User: The target is small ribosomal subunit protein uS10: MAFKDTGKAPVEAEVAIHRIRITLTSRNVKSLEKVCADLIRGAKEKSLKVKGPVRMPTKTLRITTRKTPCGEGSKTWDRFQMRIHKRLIDLHSPSEIVKQITSISIEPGVEVEVTIADA

My starting nanobody, numbered sequentially along the chain, is: EVQLVESGGGVVQPGGSLRLSCAASGFTNPIDAMYWYRQAAGIERELIASIYRGGRTDYVDSVKGRFTISRDNSENTMYLQMNSLRAEDTGLYYCTANSWEERPGSMKALYYWGQGTLVTVSS

The two are predicted to dock like this:
């Protein structure tokens, strides 16, 4: 009985197809919709099955702050509301292909996280 | 240690041209996309141009046909050629780049910003 140890921790999975979930969040609905559209187009160009975008409930953040940073010019508080929009796109793909697709579509105003949804 | 350094800003007359450069260094993963933002006084930063791996570009309508973004694929350097400059183009121009943070079971897009280079269009 002989086996060879190359000193690497071999990963025996070949390029595996995973259920991949792309989570997109932004304060800017226009940018969010553009990025979603670009991602879906890129996925279709790679002949991937794609589902979405699925709208998630909008989160409202309330931010209370002083009107001035010095604390002297105002004894009042500013209250701001911002809306955080969220979309999900699901794919069946190797993770490297998803990275390629997202790299051609993303922009800084849209946060993108890619996860394996069925792991 | 990740750095984006803009250069090429300056003062130019209306109708003139300027070429901005952005040099990226310190990235351990490939840079997948680079962007130019512009900020005029009293206005939020505006994305004006994007370039992606593979050469695809996008522009905001106000600069289409006048500005050209390009990238040296071998050197992590991006350029913005600005032609037919107008007074409304005055502002700080920022370079931005994307890289990915990999985690077990996920990865997240990260963005890095330069310090900005000033462009003033005035007679």
């Amino acid at each position: 009985m002989a086996f060879k140890d190359t000193g690497k921790a071999p990963v025996e999975a070949e390029v595996a197809i995973h259920r991949i979930r792309i989570t997109l969040t932004s304060r800017n609905v226009k940018s969010l919709e553009k990025v979603c559209a670009d991602l879906i187009r890129g996925a279709k160009e790679k002949s991937l099955k794609v589902k979405g975008p699925v709208r998630m409930p909008t989160k409202t953040l309330r931010i209370t702050t002083r009107k001035t940073p010095c604390g002297e010019g105002s004894k009042t508080w500013d209250r701001f509301q911002m809306r955080i929009h969220k979309r999900l796109i699901d794919l069946h793909s190797p993770s490297e292909i998803v990275k390629q697709i997202t790299s051609i579509s993303i922009e800084p105003g849209v946060e993108v996280e890619v996860t394996i949804a069925d792991a | 240690e990740v750095q984006l350094v803009e250069s090429g800003g300056g003062v130019v007359q209306p109708g003139g041209s300027l070429r901005l450069s952005c040099a990226a260094s310190g990235f351990t993963n490939p840079i997948d996309a680079m962007y130019w933002y512009r900020q005029a006084a009293g206005i939020e930063r505006e994305l004006i141009a994007s370039i992606y791996r593979g050469g695809r570009t996008d522009y905001v309508d106000s600069v289409k046909g006048r500005f050209t973004i390009s990238r040296d694929n071998s050197e992590n350097t991006m350029y913005l050629q600005m032609n037919s400059l107008r007074a409304e183009d005055t502002g700080l121009y920022y370079c931005t780049a994307n890289s990915w943070e990999e985690r077990p079971g996920s990865m997240k897009a990260l963005y890095y910003w330069g310090q900005g280079t000033l462009v003033t269009v005035s007679s």

All structures and outcomes here are computed predictions, untested by experiment.

How would K108V in CDR3 change the interaction with the target?

Reply: It is predicted to weaken it. Binder K108 only grazes target E111, V112 and E113, yet with valine the nanobody has no reliable placement. Losing a positive charge near the glutamates may be the cause. The starting design remains the running best.

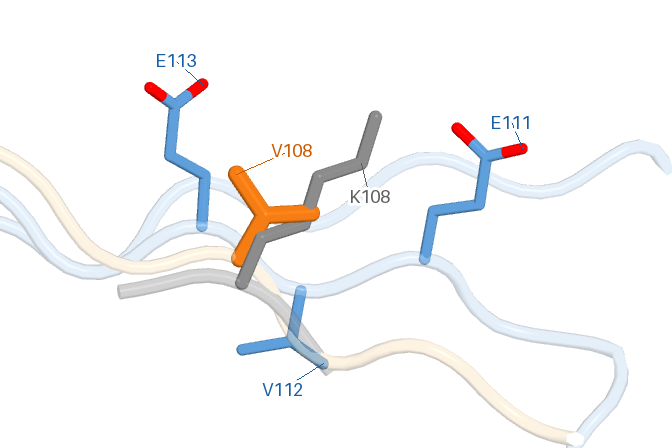
K108V beside target E111, V112 and E113, with the old side chain gray, the new one orange and target residues blue. Here and below, any dashes link polar atoms that lie close in one sampled model; the discussion ignores those that don't recur across predictions.

User: Would ordering S106W, also in CDR3, give me a better binder?

Reply: Yes, a better predicted binder. The serine only brushes target strand residues E113, V114 and T115. Tryptophan, with its broad ring and NH donor, lies against E113 and hydrogen-bonds to it, which plausibly explains the gain. Binder W100 also picks up target V112, while binder D32 loses its hydrogen bond to target S103. S106W is carried forward.

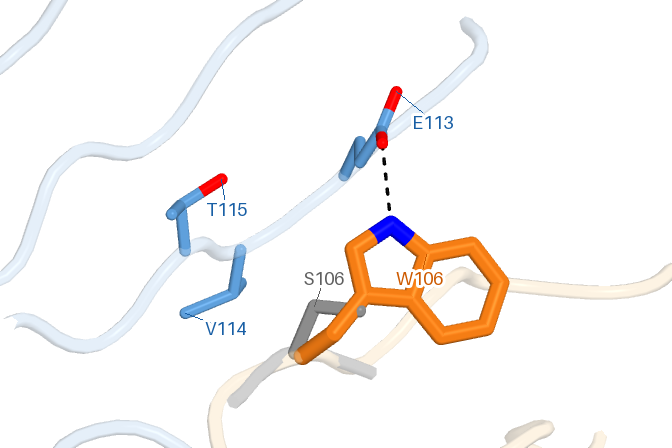
S106W beside target E113, V114 and T115.

User: Does D32N/G54N bind less well than the running best?

Reply: No, it is predicted to bind better. In CDR1, D32 merely rests against target S103, whereas asparagine, which can donate hydrogen bonds, also bonds to its side chain and backbone. In CDR2, N54 lightly touches target I104, where glycine had no stable contact. Binder W100 gains a hydrogen bond to S103 too. Both mutations are kept, though their contributions cannot be separated.

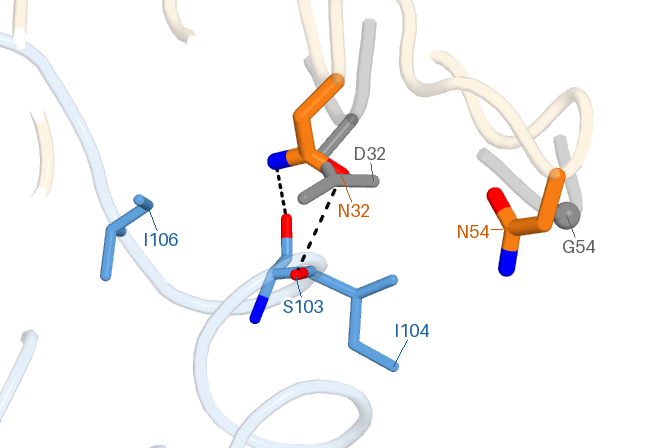
D32N/G54N beside target S103, I104 and I106.

User: What would Y111P in CDR3 do to the interaction?

Reply: It is expected to weaken it greatly. Binder Y111 lies against target loop residues E107 and P108 and hydrogen-bonds to the E107 backbone. With proline, no dependable bound arrangement emerges, perhaps because the aromatic ring is gone and the backbone is constrained. Y111 stays.

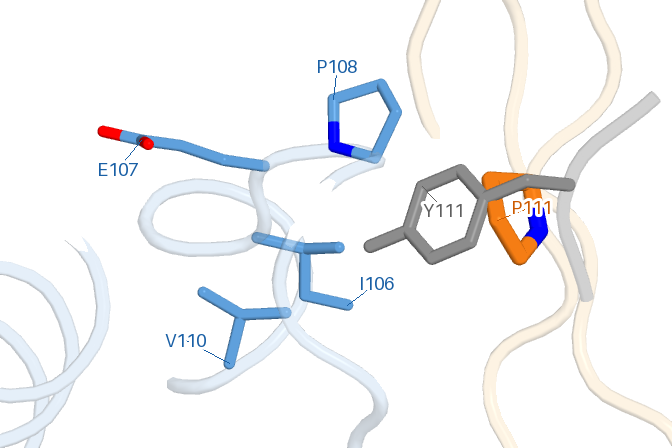
Y111P beside target I106, E107, P108 and V110.

User: Would P104G in CDR3 give me a better binder than I have now?

Reply: No, a far worse one, by prediction. Neither residue makes lasting contact with the target, but binder K108 loses the packing and salt bridge it has with target E111 in the running best. Proline may hold CDR3 in a shape that flexible glycine cannot maintain. P104 stays.

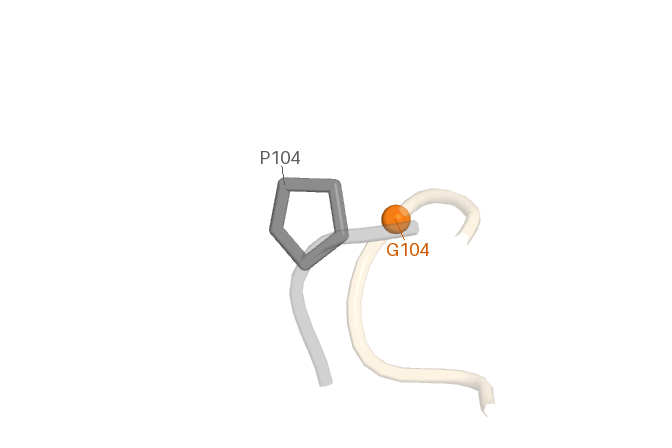
P104G, with no target residue close enough to draw.

User: Does the W100I variant bind less well than the running best?

Reply: Yes, far less well in the prediction. This CDR3 tryptophan rests on target helix residues K99 and T102 and hydrogen-bonds to S103. Isoleucine only skims target I106, and binder N32 loses a hydrogen bond to S103. The smaller side chain probably cannot reach across the helix, so W100 is retained.

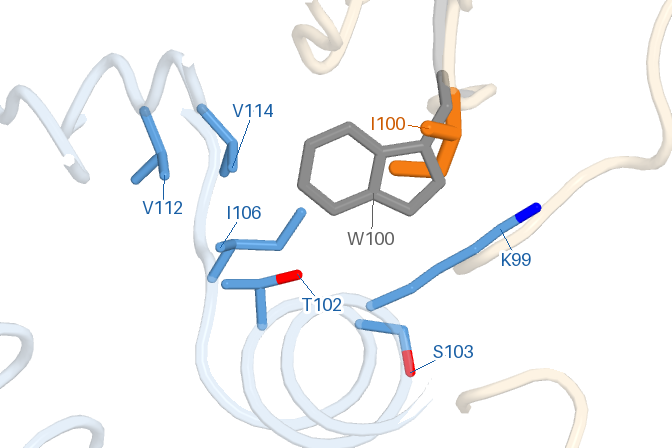
W100I beside target K99, T102, S103 and I106.

User: How would T96R/E102D, both in CDR3, change the interaction?

Reply: The pair is predicted to weaken it sharply. Binder T96 sits against target P108, which arginine hardly touches, while D102 preserves the salt bridge from binder E102 to target K99. Elsewhere, binder N54 and N98 gain packing, but Y35, Y52 and W100 lose contacts, and R56 approaches the similarly charged target K34. Bulky arginine may shift the interface, although this trial does not isolate it. Neither mutation is kept.

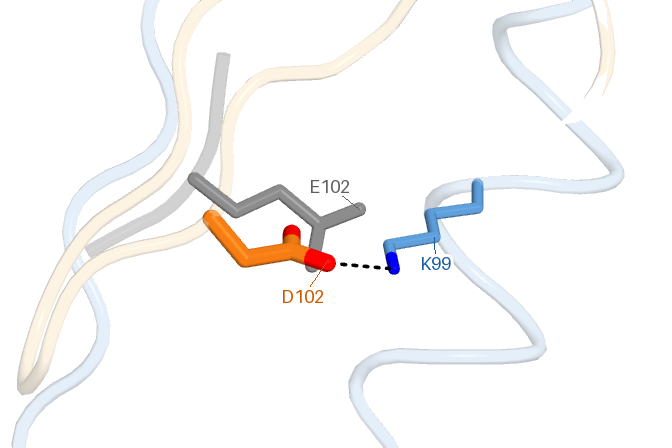
E102D beside target K99.

User: Would ordering N98S/A109Q in CDR3 get me a better binder?

Reply: No, a worse predicted binder. Serine gives up the faint contact between binder N98 and target I106. Glutamine keeps the backbone hydrogen bond that binder A109 makes with target V112. These small differences do not explain the decline, and both mutations are dropped.

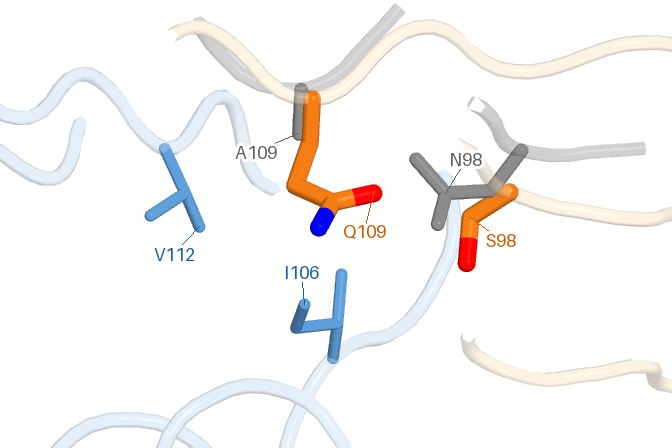
N98S/A109Q beside target I106 and V112.

User: Does W100N/K108R bind less well than the running best?

Reply: Yes, its predicted binding is much weaker. Asparagine loses the tryptophan's hold on target K99, T102 and S103. Arginine stays positive but lies against target E113 instead of forming lysine's salt bridge with E111. Binder N32 and Y52 also lose contacts with S103, while N54 and N98 gain packing. Given W100I, removing the tryptophan probably contributes. The running best is unchanged.

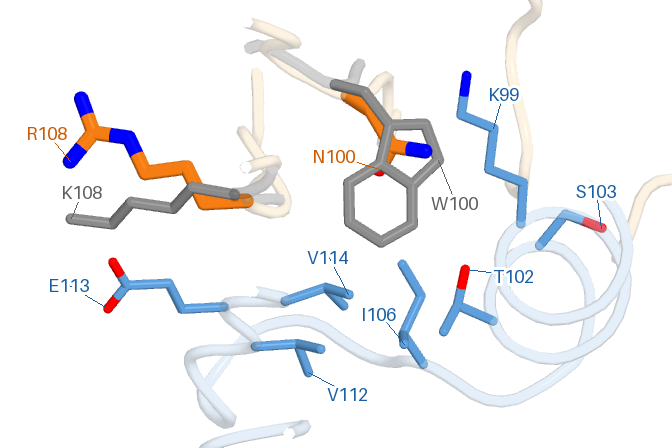
W100N/K108R beside target K99, T102, S103 and E113.

User: How would G105D/Y111R in CDR3 affect the interaction?

Reply: It is expected to weaken it severely. Binder G105 pairs its backbone with target I116, and binder Y111 covers target E107 and P108, but the variant cannot be placed with confidence. That echoes Y111P, though the aspartate could also be responsible. Neither is kept.

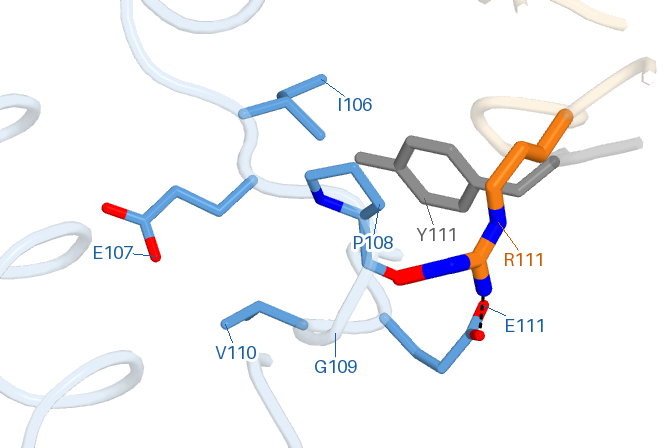
Y111R beside target I106, E107, P108 and E111.

User: Would G105M/K108H be a better binder to order?

Reply: No, it is predicted to be far worse. The running best has the backbone bond from G105 to target I116 and the salt bridge from K108 to target E111, while the variant finds no convincing position on the target. Histidine is shorter than lysine and mostly neutral, so it may pair poorly with glutamate, and methionine may strain the loop. Both are dropped.

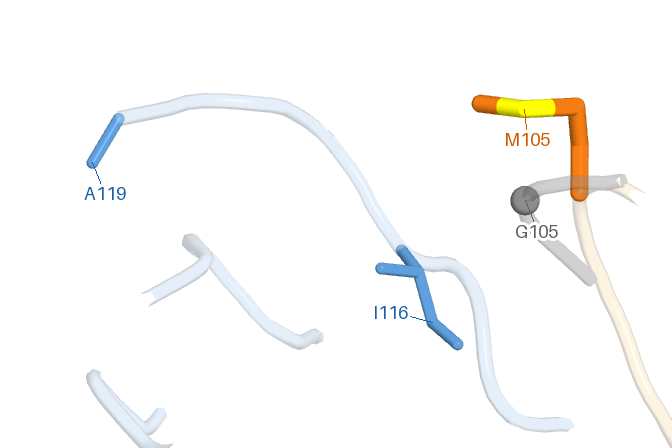
G105M beside target I116 and A119.

User: Does T96P/M107Y in CDR3 bind less well than the running best?

Reply: No, it is predicted to bind better. Proline sits against target P108 as threonine does. Tyrosine keeps methionine's packing against target K99 and V114 and its backbone bond to V114, then adds contact with I116 and a hydrogen bond to T102. A ring tipped with a hydroxyl seems suited to this partly nonpolar site between helix and strand, though proline may contribute too. Binder N32 and R56 each lose a hydrogen bond, and R56 nears the positive target R41. Both mutations are carried forward.

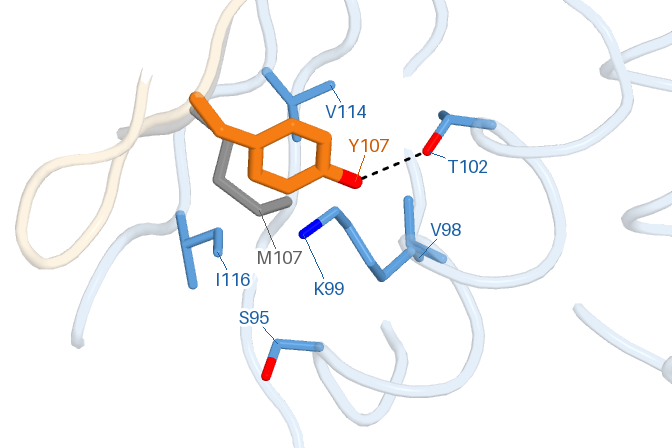
M107Y beside target K99, T102, V114 and I116.

User: How would G105Y/Y107M change the interaction?

Reply: It is predicted to weaken it. Binder Y105 keeps glycine's backbone bond to target I116 and adds packing there. Returning to M107, however, removes that position's contacts with target T102 and I116, and binder W100 slips off target K99. The added packing apparently does not compensate, so the running best stands.

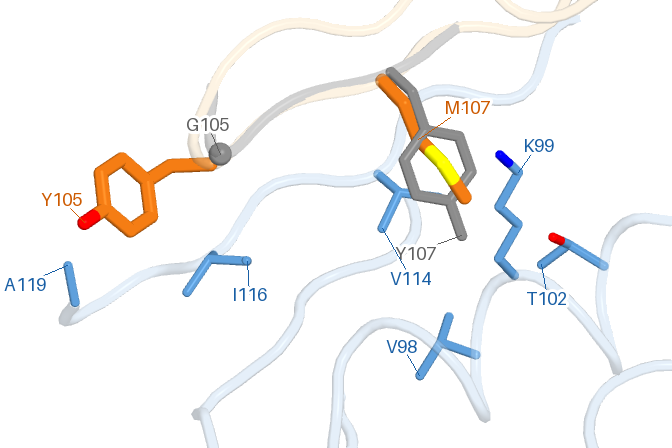
G105Y/Y107M beside target K99, T102, V114 and I116.

User: Would ordering N32Y/Y107M give me a better binder?

Reply: No, a much worse predicted binder. Binder Y32 lies against target K99, abandoning asparagine's packing and backbone hydrogen bond at S103. M107 again lacks the contacts with target T102 and I116. Binder Y52 also loses its bond to the target I106 backbone, although R56 moves clear of target R41. Either mutation could contribute, and neither is kept.

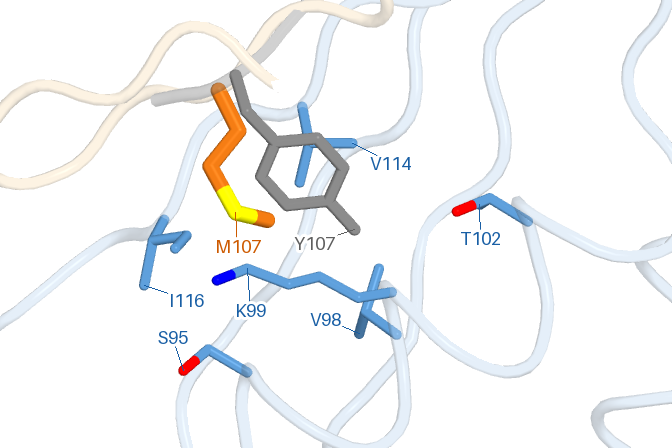
Y107M beside target K99, T102, V114 and I116.

User: Does N32Y/E102S bind less well than the running best?

Reply: Yes, less well as modelled. Binder Y32 still touches target S103 but lacks asparagine's bond to its backbone, and serine loses the salt bridge from binder E102 to target K99. Binder W100 also loses K99, and R56 nears the like charge of target K34. New bonds from binder E44 to target R27 and from R56 to the target I104 backbone seem insufficient to compensate. Neither mutation is kept.

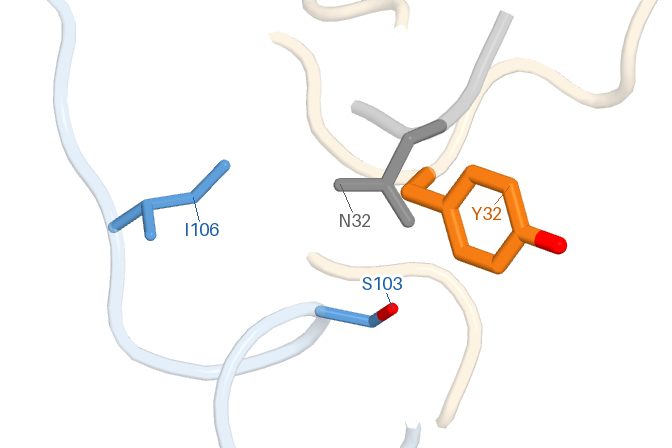
N32Y beside target S103 and I106.

User: Which design is best overall, and what does this target want from a binder?

Reply: The D32N/G54N/T96P/S106W/M107Y variant ranks highest, with far better predicted binding than the start: EVQLVESGGGVVQPGGSLRLSCAASGFTNPINAMYWYRQAAGIERELIASIYRNGRTDYVDSVKGRFTISRDNSENTMYLQMNSLRAEDTGLYYCPANSWEERPGWYKALYYWGQGTLVTVSS

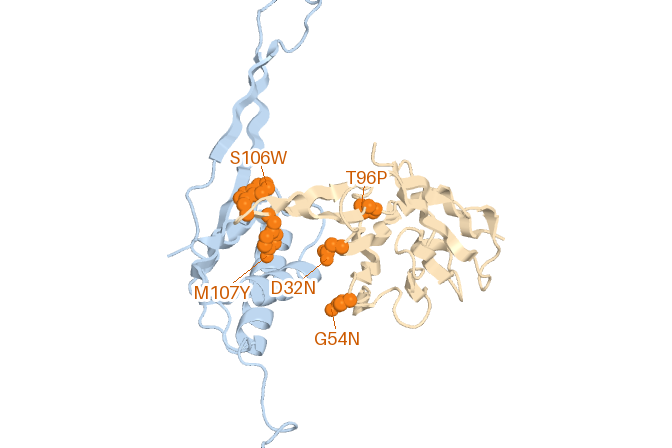
The final complex, with the target pale blue, the binder pale orange and side chains that differ from the start as orange spheres.

The predictions favor a CDR3 that pairs its backbone with the target strand, with binder G105, Y107 and A109 bonding to target I116, V114 and V112. They also favor large aromatic side chains: W100 on the target helix, W106 on target E113, Y107 between helix and strand, and Y111 on target E107 and P108. Binder Y35, Y37, W113 and a compact residue at 96 surround that same P108, while Y35 and Y52 bond to the target I106 backbone.

The favored polar partners are a hydrogen-bond donor at binder 32 for target S103, an acid at 102 for target K99, and lysine at 108 for target E111.

The predictions argue against shrinking binder W100, replacing Y111 or K108, or loosening the loop with P104G. Replacing G105, or placing tyrosine at 32 or arginine at 96, also looks unfavorable, though each appears only alongside another mutation.